# Reshaping a nanobody against a cyanobacterial response regulator

We start with a 112-residue nanobody, modelled against a largely helical patch of its target, a Cyanophyceae response regulator with CheY-like receiver, AAA-type ATPase and DNA-binding domains. The sequence here may cover just one domain.

Target: MPLILIVDDAQFTRRVICKSLQKQGYITREASNGREAIGLLDEEVPDCILLDLLMPEFDGWDVLTFLKENNYQIPVIVITADIQETSRQHCFELGAKAVINKPPKPDELNNALKKILGCTEENAR

Starting nanobody: EVQLVESGGGLVQAGGSLRLSCVASGIIDLNGLQAWYRQPPGNERDWVATITKDFTVYADSVKGRFTVSRDNAKNTLYLQMNSLEPEDTATYYCWDHKANIWGQGTLVTVSS

This is the structural model for those sequences.
Amino acid sequence: MPLILIVDDAQFTRRVICKSLQKQGYITREASNGREAIGLLDEEVPDCILLDLLMPEFDGWDVLTFLKENNYQIPVIVITADIQETSRQHCFELGAKAVINKPPKPDELNNALKKILGCTEENAR
Amino acid sequence: EVQLVESGGGLVQAGGSLRLSCVASGIIDLNGLQAWYRQPPGNERDWVATITKDFTVYADSVKGRFTVSRDNAKNTLYLQMNSLEPEDTATYYCWDHKANIWGQGTLVTVSS
């Protein structure tokens, strides 16, 4: 079962996302800030990270930058309220695999996860 | 009006060094996420380096040769470029994420 790390400082948002993913058969872990997220990578490497950019202190930009600098190969889906096109493009420069606007639509998030984890590519055309 | 102004470009021989500056004016504080991009002649703008609150990261082509830093007291972002190669020839731009603005650019020409 794929392990998804959800990184968001808003407890309600994390819980909603976690419950939705668990219902779909994913194993979930939570981090409330970027520093906690980085620490959890030492314990168990997730199959995907769902990452909020806007967090206090150690934010999602710091996490993206850390992952890229240290050559982690973990796919990252950014979920953010920052809708500027320049910011979205910069997420991809830092290695994000997808950028989804908050609040994430369940279908959009699920499709992004399936594409990234390879679950639906066998069914494509 | 708020502005970013790059300076420090010029002509340099391969193997040389330059330090670029990006000075922010107005209400822009250089304390969050900023980046350097470059546009080689006739090409699209390429990412060079990013500085965040806690980290820096570089494109593979410049890693180990370029260093981004900033001086918050002077509201200035720097790009130290060492071991320059002809492929580094470009107009260099700084970008501030919060204000979503670019500077006017400074031209760097590296001769072989």
């Amino acid at each position: 079962m794929p392990l998804i790390l959800i990184v968001d400082d808003a407890q309600f948002t994390r819980r909603v996302i976690c419950k939705s993913l668990q219902k779909q058969g994913y194993i979930t872990r939570e981090a409330s800030n970027g520093r906690e997220a980085i620490g959890l990578l030492d314990e168990e490497v997730p199959d995907c990270i769902l990452l909020d950019l806007l967090m206090p202190e150690f934010d999602g930009w710091d996490v993206l930058t850390f992952l890229k600098e240290n050559n982690y190969q973990i796919p990252v889906i950014v979920i953010t309220a920052d809708i500027q096109e320049t910011s979205r493009q910069h997420c991809f420069e830092l290695g994000a695999k997808a950028v989804i606007n908050k609040p994430p639509k369940p279908d959009e998030l699920n499709n992004a996860l399936k594409k990234i984890l390879g679950c639906t590519e066998e069914n494509a055309r | 009006e708020v502005q970013l102004v790059e300076s420090g470009g010029g002509l340099v021989q391969a193997g040389g060094s330059l330090r670029l500056s990006c000075v922010a004016s107005g209400i822009i504080d250089l304390n969050g996420l900023q980046a350097w991009y470059r546009q080689p002649p006739g090409n699209e703008r390429d990412w060079v380096a990013t500085i965040t609150k806690d980290f820096t990261v570089y494109a593979d082509s410049v890693k180990g040769r370029f260093t981004v830093s900033r001086d918050n007291a002077k509201n200035t972002l720097y790009l130290q470029m060492n071991s320059l190669e002809p492929e580094d020839t470009a107009t260099y731009y700084c970008w501030d994420h919060k204000a979503n603005i670019w500077g006017q650019g400074t031209l760097v020409t590296v001769s072989s």

Numbering runs sequentially along each chain and follows no antibody scheme. Every structure and every effect on binding that we discuss is computed by a model, not measured at the bench.

The nanobody's CDR2 lies along the target's helix around D62, T65 and E69, while CDR3 reaches the target's W61 and the stretch around S87. The target's H90 meets the binder's L33, Y37, T50 and W95. We build each variant on the best design so far, the current lead, and compare it with that lead.

## V57I

We begin in CDR2, where V57 rests against the target's T65, K68 and E69. Isoleucine adds one carbon.

The variant ranks far lower, and the model cannot place it confidently. Perhaps valine already fills the room beside this helix, but we have no reliable contacts to check.

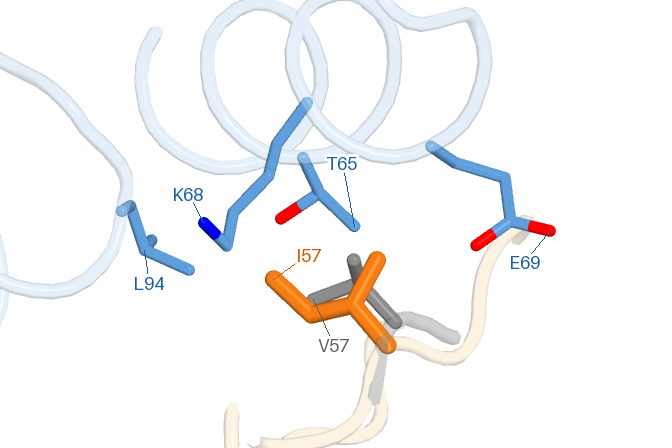
V57I beside target T65, K68, E69 and L94, with the old side chain gray, the new one orange and target residues blue. Throughout, dashed lines are the polar contacts of just the one model drawn; the text follows the consensus of the predictions, so the two can differ.

## T52Y + K53R

Both swaps enlarge CDR2 residues. T52 hydrogen-bonds to the target's D62 and touches its T65, while K53 only grazes the target's E57 and D62.

The pair is predicted to weaken binding, and no trustworthy pose emerges. A ring at position 52 may crowd the helix, although we cannot separate its effect from the arginine's.

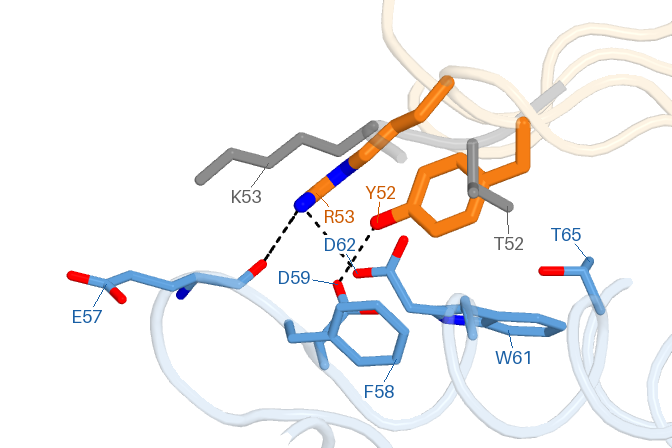
T52Y + K53R with target E57, F58, D59, W61, D62 and T65.

## L33I

In CDR1, L33 lies against the rings of the target's W61 and H90. Isoleucine keeps its size and greasiness but moves the branch toward the backbone.

By the model, this variant is far less likely to bind, and its placement is uncertain. That suggests shape matters here beyond hydrophobicity alone.

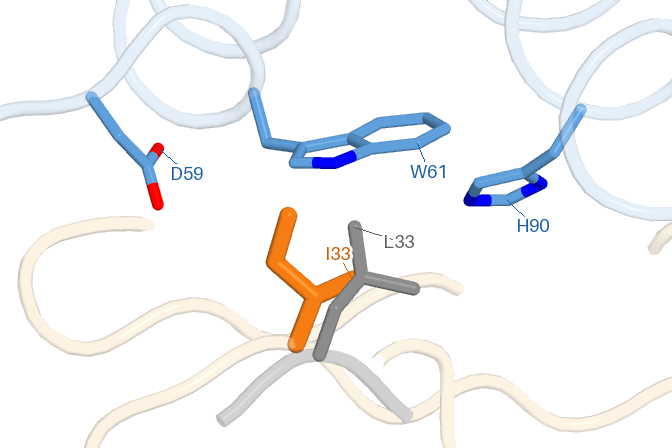
L33I with target D59, W61 and H90.

## L33S + T52E

Now a small, polar serine replaces the leucine against the target's W61 and H90. Glutamate replaces the threonine that hydrogen-bonds to the target's D62.

This combination ranks far lower, without a dependable pose. Lost hydrophobic contact and repulsion from D62 are both plausible causes.

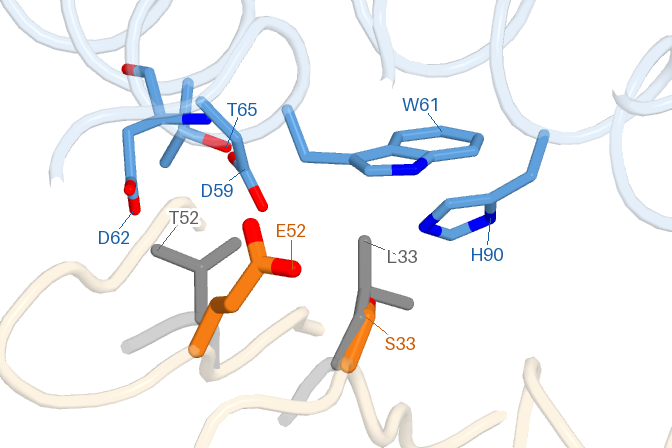
L33S + T52E laid onto the earlier design's pose, with target D59, W61, D62, T65 and H90.

## T56R

T56, in CDR2, only brushes the target's T65 and E69. Arginine brings length and a positive charge.

The swap is predicted to strengthen binding, and this variant becomes the current lead. R56 itself hardly reaches E69, though elsewhere the binder's W95 gains contact with the target's S87. Attraction to the acidic surface might help, but we see no salt bridge, and the contacts leave the gain largely unexplained.

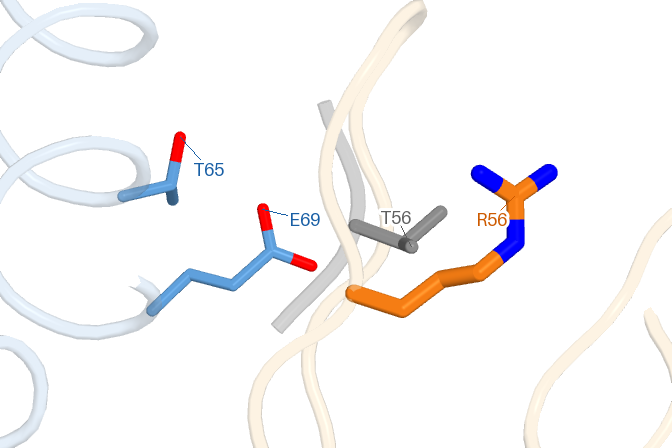
T56R with target T65 and E69.

## L33V + W95Y

Here two side chains shrink: L33, against the target's W61 and H90, and CDR3's W95, against the target's T86, S87 and H90.

Predicted binding is much weaker, and the model finds no convincing arrangement. Both swaps may strip packing from around H90, but we cannot apportion the loss.

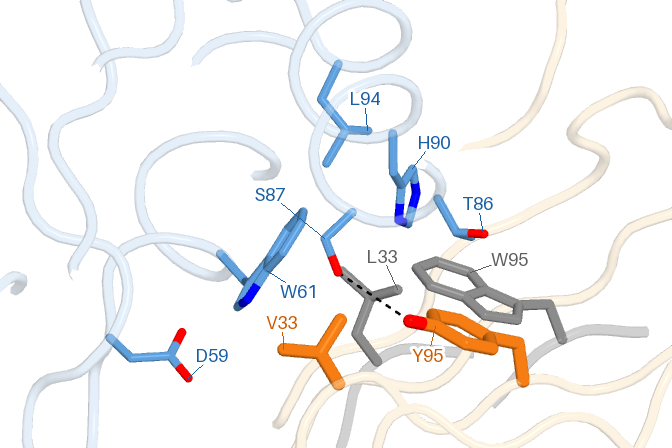
L33V + W95Y with target D59, W61, T86, S87, H90 and L94.

## H97L

In the current lead, CDR3's H97 leans on the target's W61 and hydrogen-bonds to it. Leucine offers a purely nonpolar side chain.

The variant ranks about the same, so the lead keeps histidine. L97 still touches W61, and its packing may roughly offset the missing hydrogen bond.

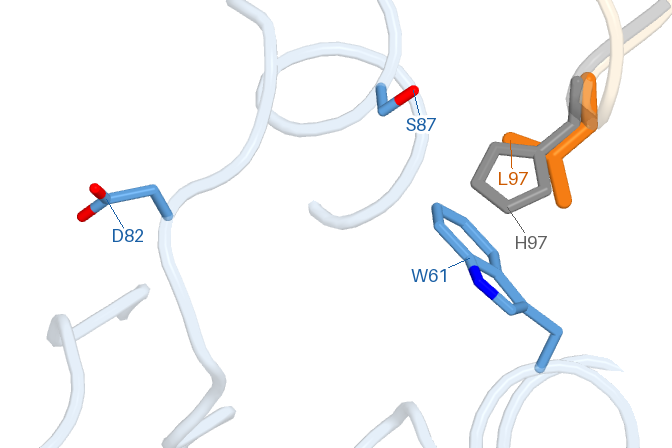
H97L with target W61, D82 and S87.

## L33I alongside R56

We return to isoleucine at position 33, now with R56 in the binder. The leucine it replaces still contacts the target's W61 and H90.

Again the variant ranks far lower and has no reliable pose. Seeing this in two backgrounds supports the idea that leucine's branching suits these rings.

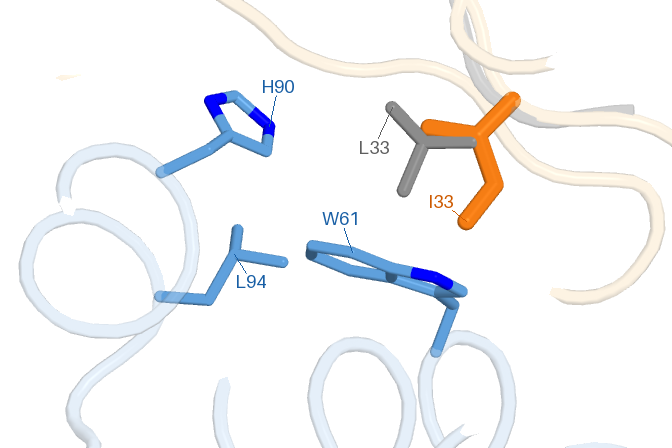
L33I laid onto the earlier design's pose, with target W61, H90 and L94.

## T52V + R56Y

In CDR2, T52 now simply rests on the target's T65, and valine trades its hydroxyl for a methyl. R56, which skims the target's E69, becomes tyrosine.

Together they make binding more likely, by the model, and both carry forward. V52 keeps the T65 contact, and Y56 makes a backbone hydrogen bond with E69. The binder's K53 now packs against the target's D62, forms a salt bridge with it and hydrogen-bonds to the backbone of target E57. Meanwhile, the binder's W95 and W102 lose touch with the target's S87 and T86, respectively. CDR2 may be seated better overall, though neither swap can claim the credit alone.

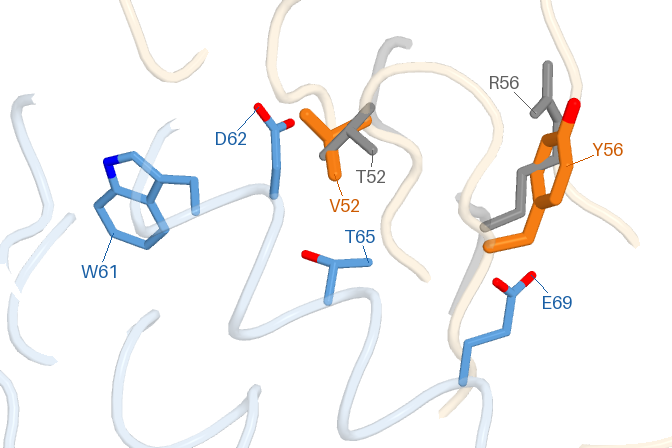
T52V + R56Y with target W61, D62, T65 and E69.

## L33M + F55V

Flexible methionine replaces L33 against the target's W61 and H90. In CDR2, valine replaces F55, whose ring spans the target's F58, T65, F66 and E69.

The result ranks far lower, with no pose we can trust. Valine may be too short for that patch, methionine may fit the rings poorly, or both.

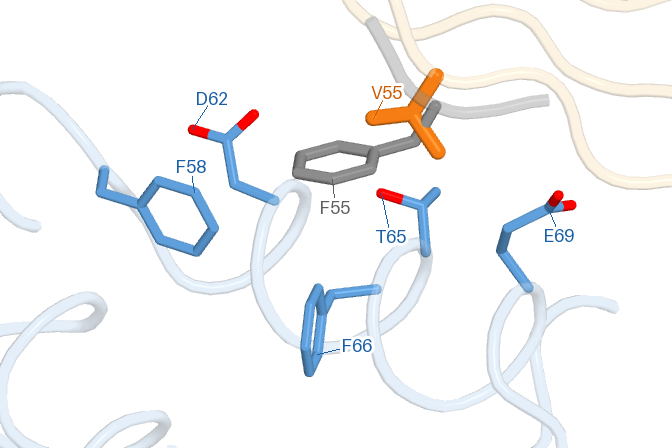
F55V with target F58, D62, T65, F66 and E69.

## Y58Q

The binder's Y58, in CDR2, makes only glancing contact with the target's K68. Glutamine replaces its ring with a flexible amide.

This swap is predicted to weaken binding. Q58 has no consistent target contact, and the binder's Y56 loses its backbone hydrogen bond with target E69. The ring may therefore help support the loop's shape.

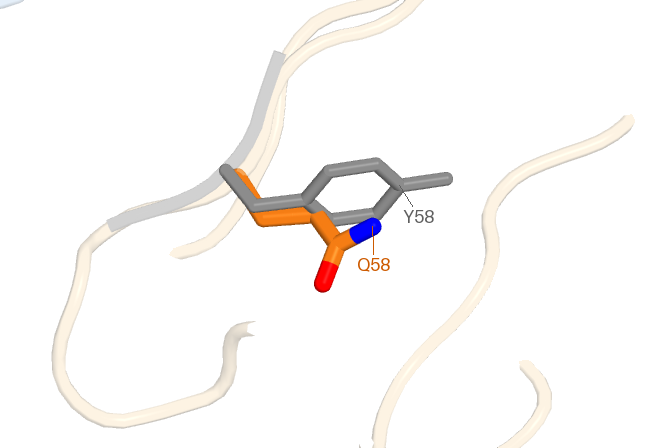
Y58Q, with no target residue close enough to be drawn.

## H97L alongside V52 and Y56

Leucine comes back to position 97, this time with the altered CDR2. Here H97 touches the target's W61 and hydrogen-bonds to its S87.

The variant ranks higher and becomes the current lead. L97 packs against both W61 and S87, where earlier it reached only W61. That broader fit may explain why the same swap is neutral in one background and helpful in another.

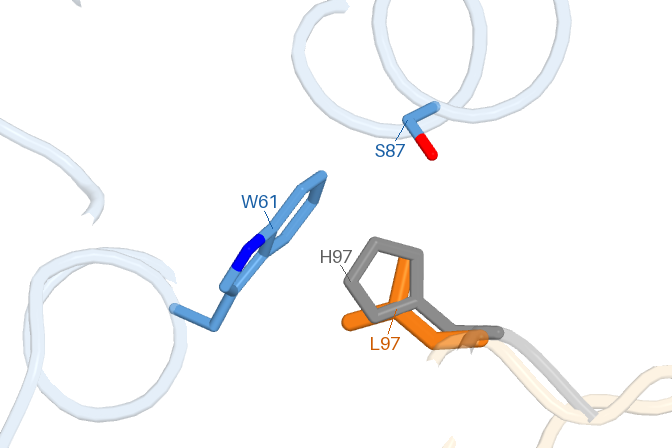
H97L with target W61 and S87.

## T50S

T50, in CDR2, hydrogen-bonds to the target's H90 and sits against its L94. Serine keeps the hydroxyl and drops the methyl.

By the model, binding becomes far less likely. The hydrogen bond survives, and the binder's V52 even gains contact with target D62, but the packing on L94 disappears. That little methyl seems to do important hydrophobic work.

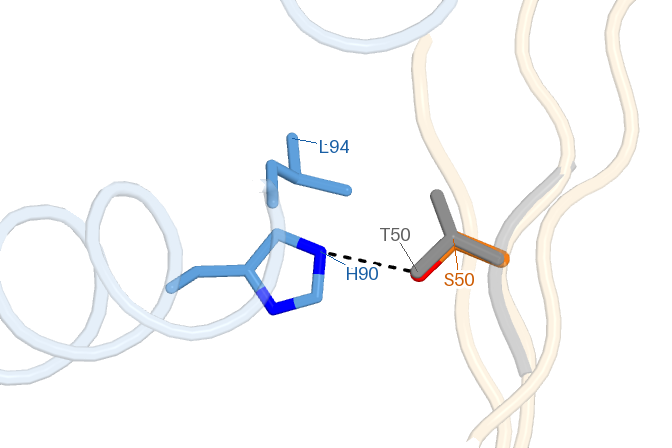
T50S with target H90 and L94.

## N100V

CDR3's N100 both touches and hydrogen-bonds to Q84, in a target loop. Valine is similar in size but nonpolar.

We get a large drop in rank. V100 still touches Q84, but the hydrogen bond is gone, suggesting that this spot prefers a polar partner.

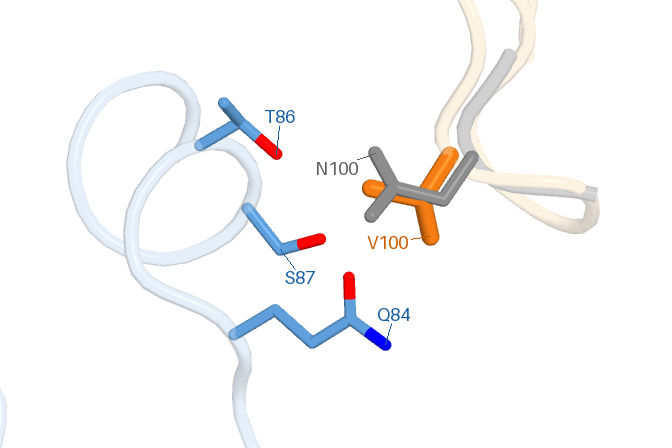
N100V with target Q84, T86 and S87.

## F55M

Back in CDR2, F55 covers the target's F58, T65, F66 and E69. Methionine exchanges the rigid ring for a long, flexible chain.

The model predicts stronger binding, so M55 joins the current lead. It keeps all those neighbors and adds the target's D62, perhaps because it can follow the helix surface more closely.

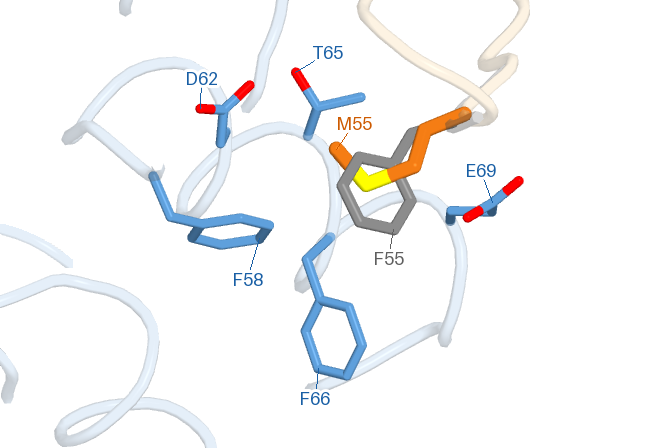
F55M with target F58, D62, T65, F66 and E69.

## L33N

L33 still lies against the target's W61 and H90. Asparagine branches at the same point as leucine, but is polar.

This variant ranks far lower. N33 scarcely touches W61 and loses H90, while the binder's M55 loses the target's F58. Taken with the isoleucine variants, this suggests that position 33 needs both leucine's shape and its hydrophobicity.

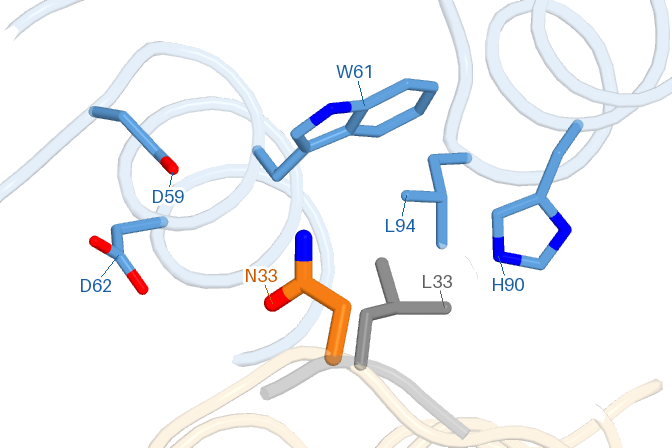
L33N with target D59, W61, D62, H90 and L94.

## L97Y

In CDR3, L97 nestles against the target's W61 and S87. Tyrosine brings a large ring and a hydroxyl.

The variant is less likely to bind, by the model, and leucine stays. Y97 keeps both contacts and adds hydrogen bonds to the target's W61 and D82, so the contacts do not explain the decline. Its extra bulk may carry a cost.

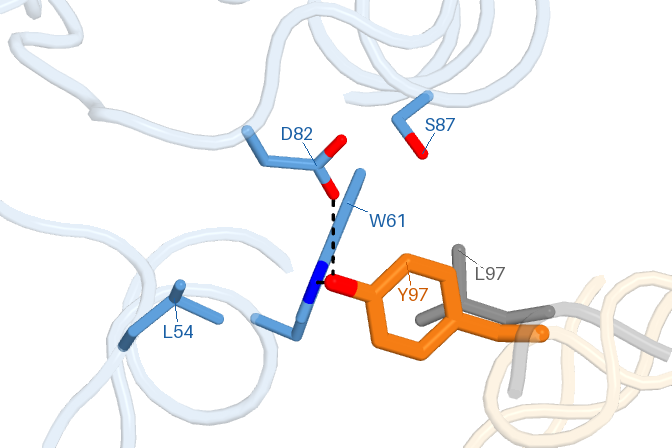
L97Y with target L54, W61, D82 and S87.

## T52V + F55M + T56Y + H97L

These are the swaps that separate our best design from the start, with position 56 reaching tyrosine by way of arginine. It ranks far higher than the starting nanobody, and the model is confident in its interface.

Final nanobody: EVQLVESGGGLVQAGGSLRLSCVASGIIDLNGLQAWYRQPPGNERDWVATIVKDMYVYADSVKGRFTVSRDNAKNTLYLQMNSLEPEDTATYYCWDLKANIWGQGTLVTVSS

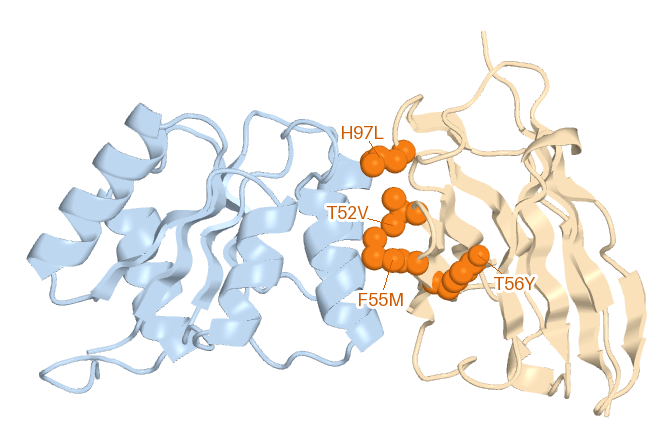
The whole final complex, with the target pale blue, the binder pale orange and side chains that differ from the start as orange spheres.

So what does this target want? Around its W61, H90 and L94, the predictions favor a closely fitted core: leucine at binder position 33, and threonine at 50 with both hydroxyl and methyl. The binder's Y37 and W95 also meet H90, and its W47 lies alongside, though no variant isolates their roles.

Along the target's helix from D62 to E69, the predictions favor a CDR2 with compact valine at 57, flexible methionine at 55 and a supporting tyrosine at 58. They also favor V52 with Y56, a pairing that comes with a salt bridge from the binder's K53. In CDR3, they favor polar asparagine at 100 and, once that pair is present, leucine at 97.

By the model, we should avoid reshaping position 33 or making it polar, enlarging 57, trimming 50, removing the amide at 100 or putting tyrosine at 97. On this surface, a conservative swap can cost a great deal of predicted binding, and extra hydrogen bonds do not guarantee a gain.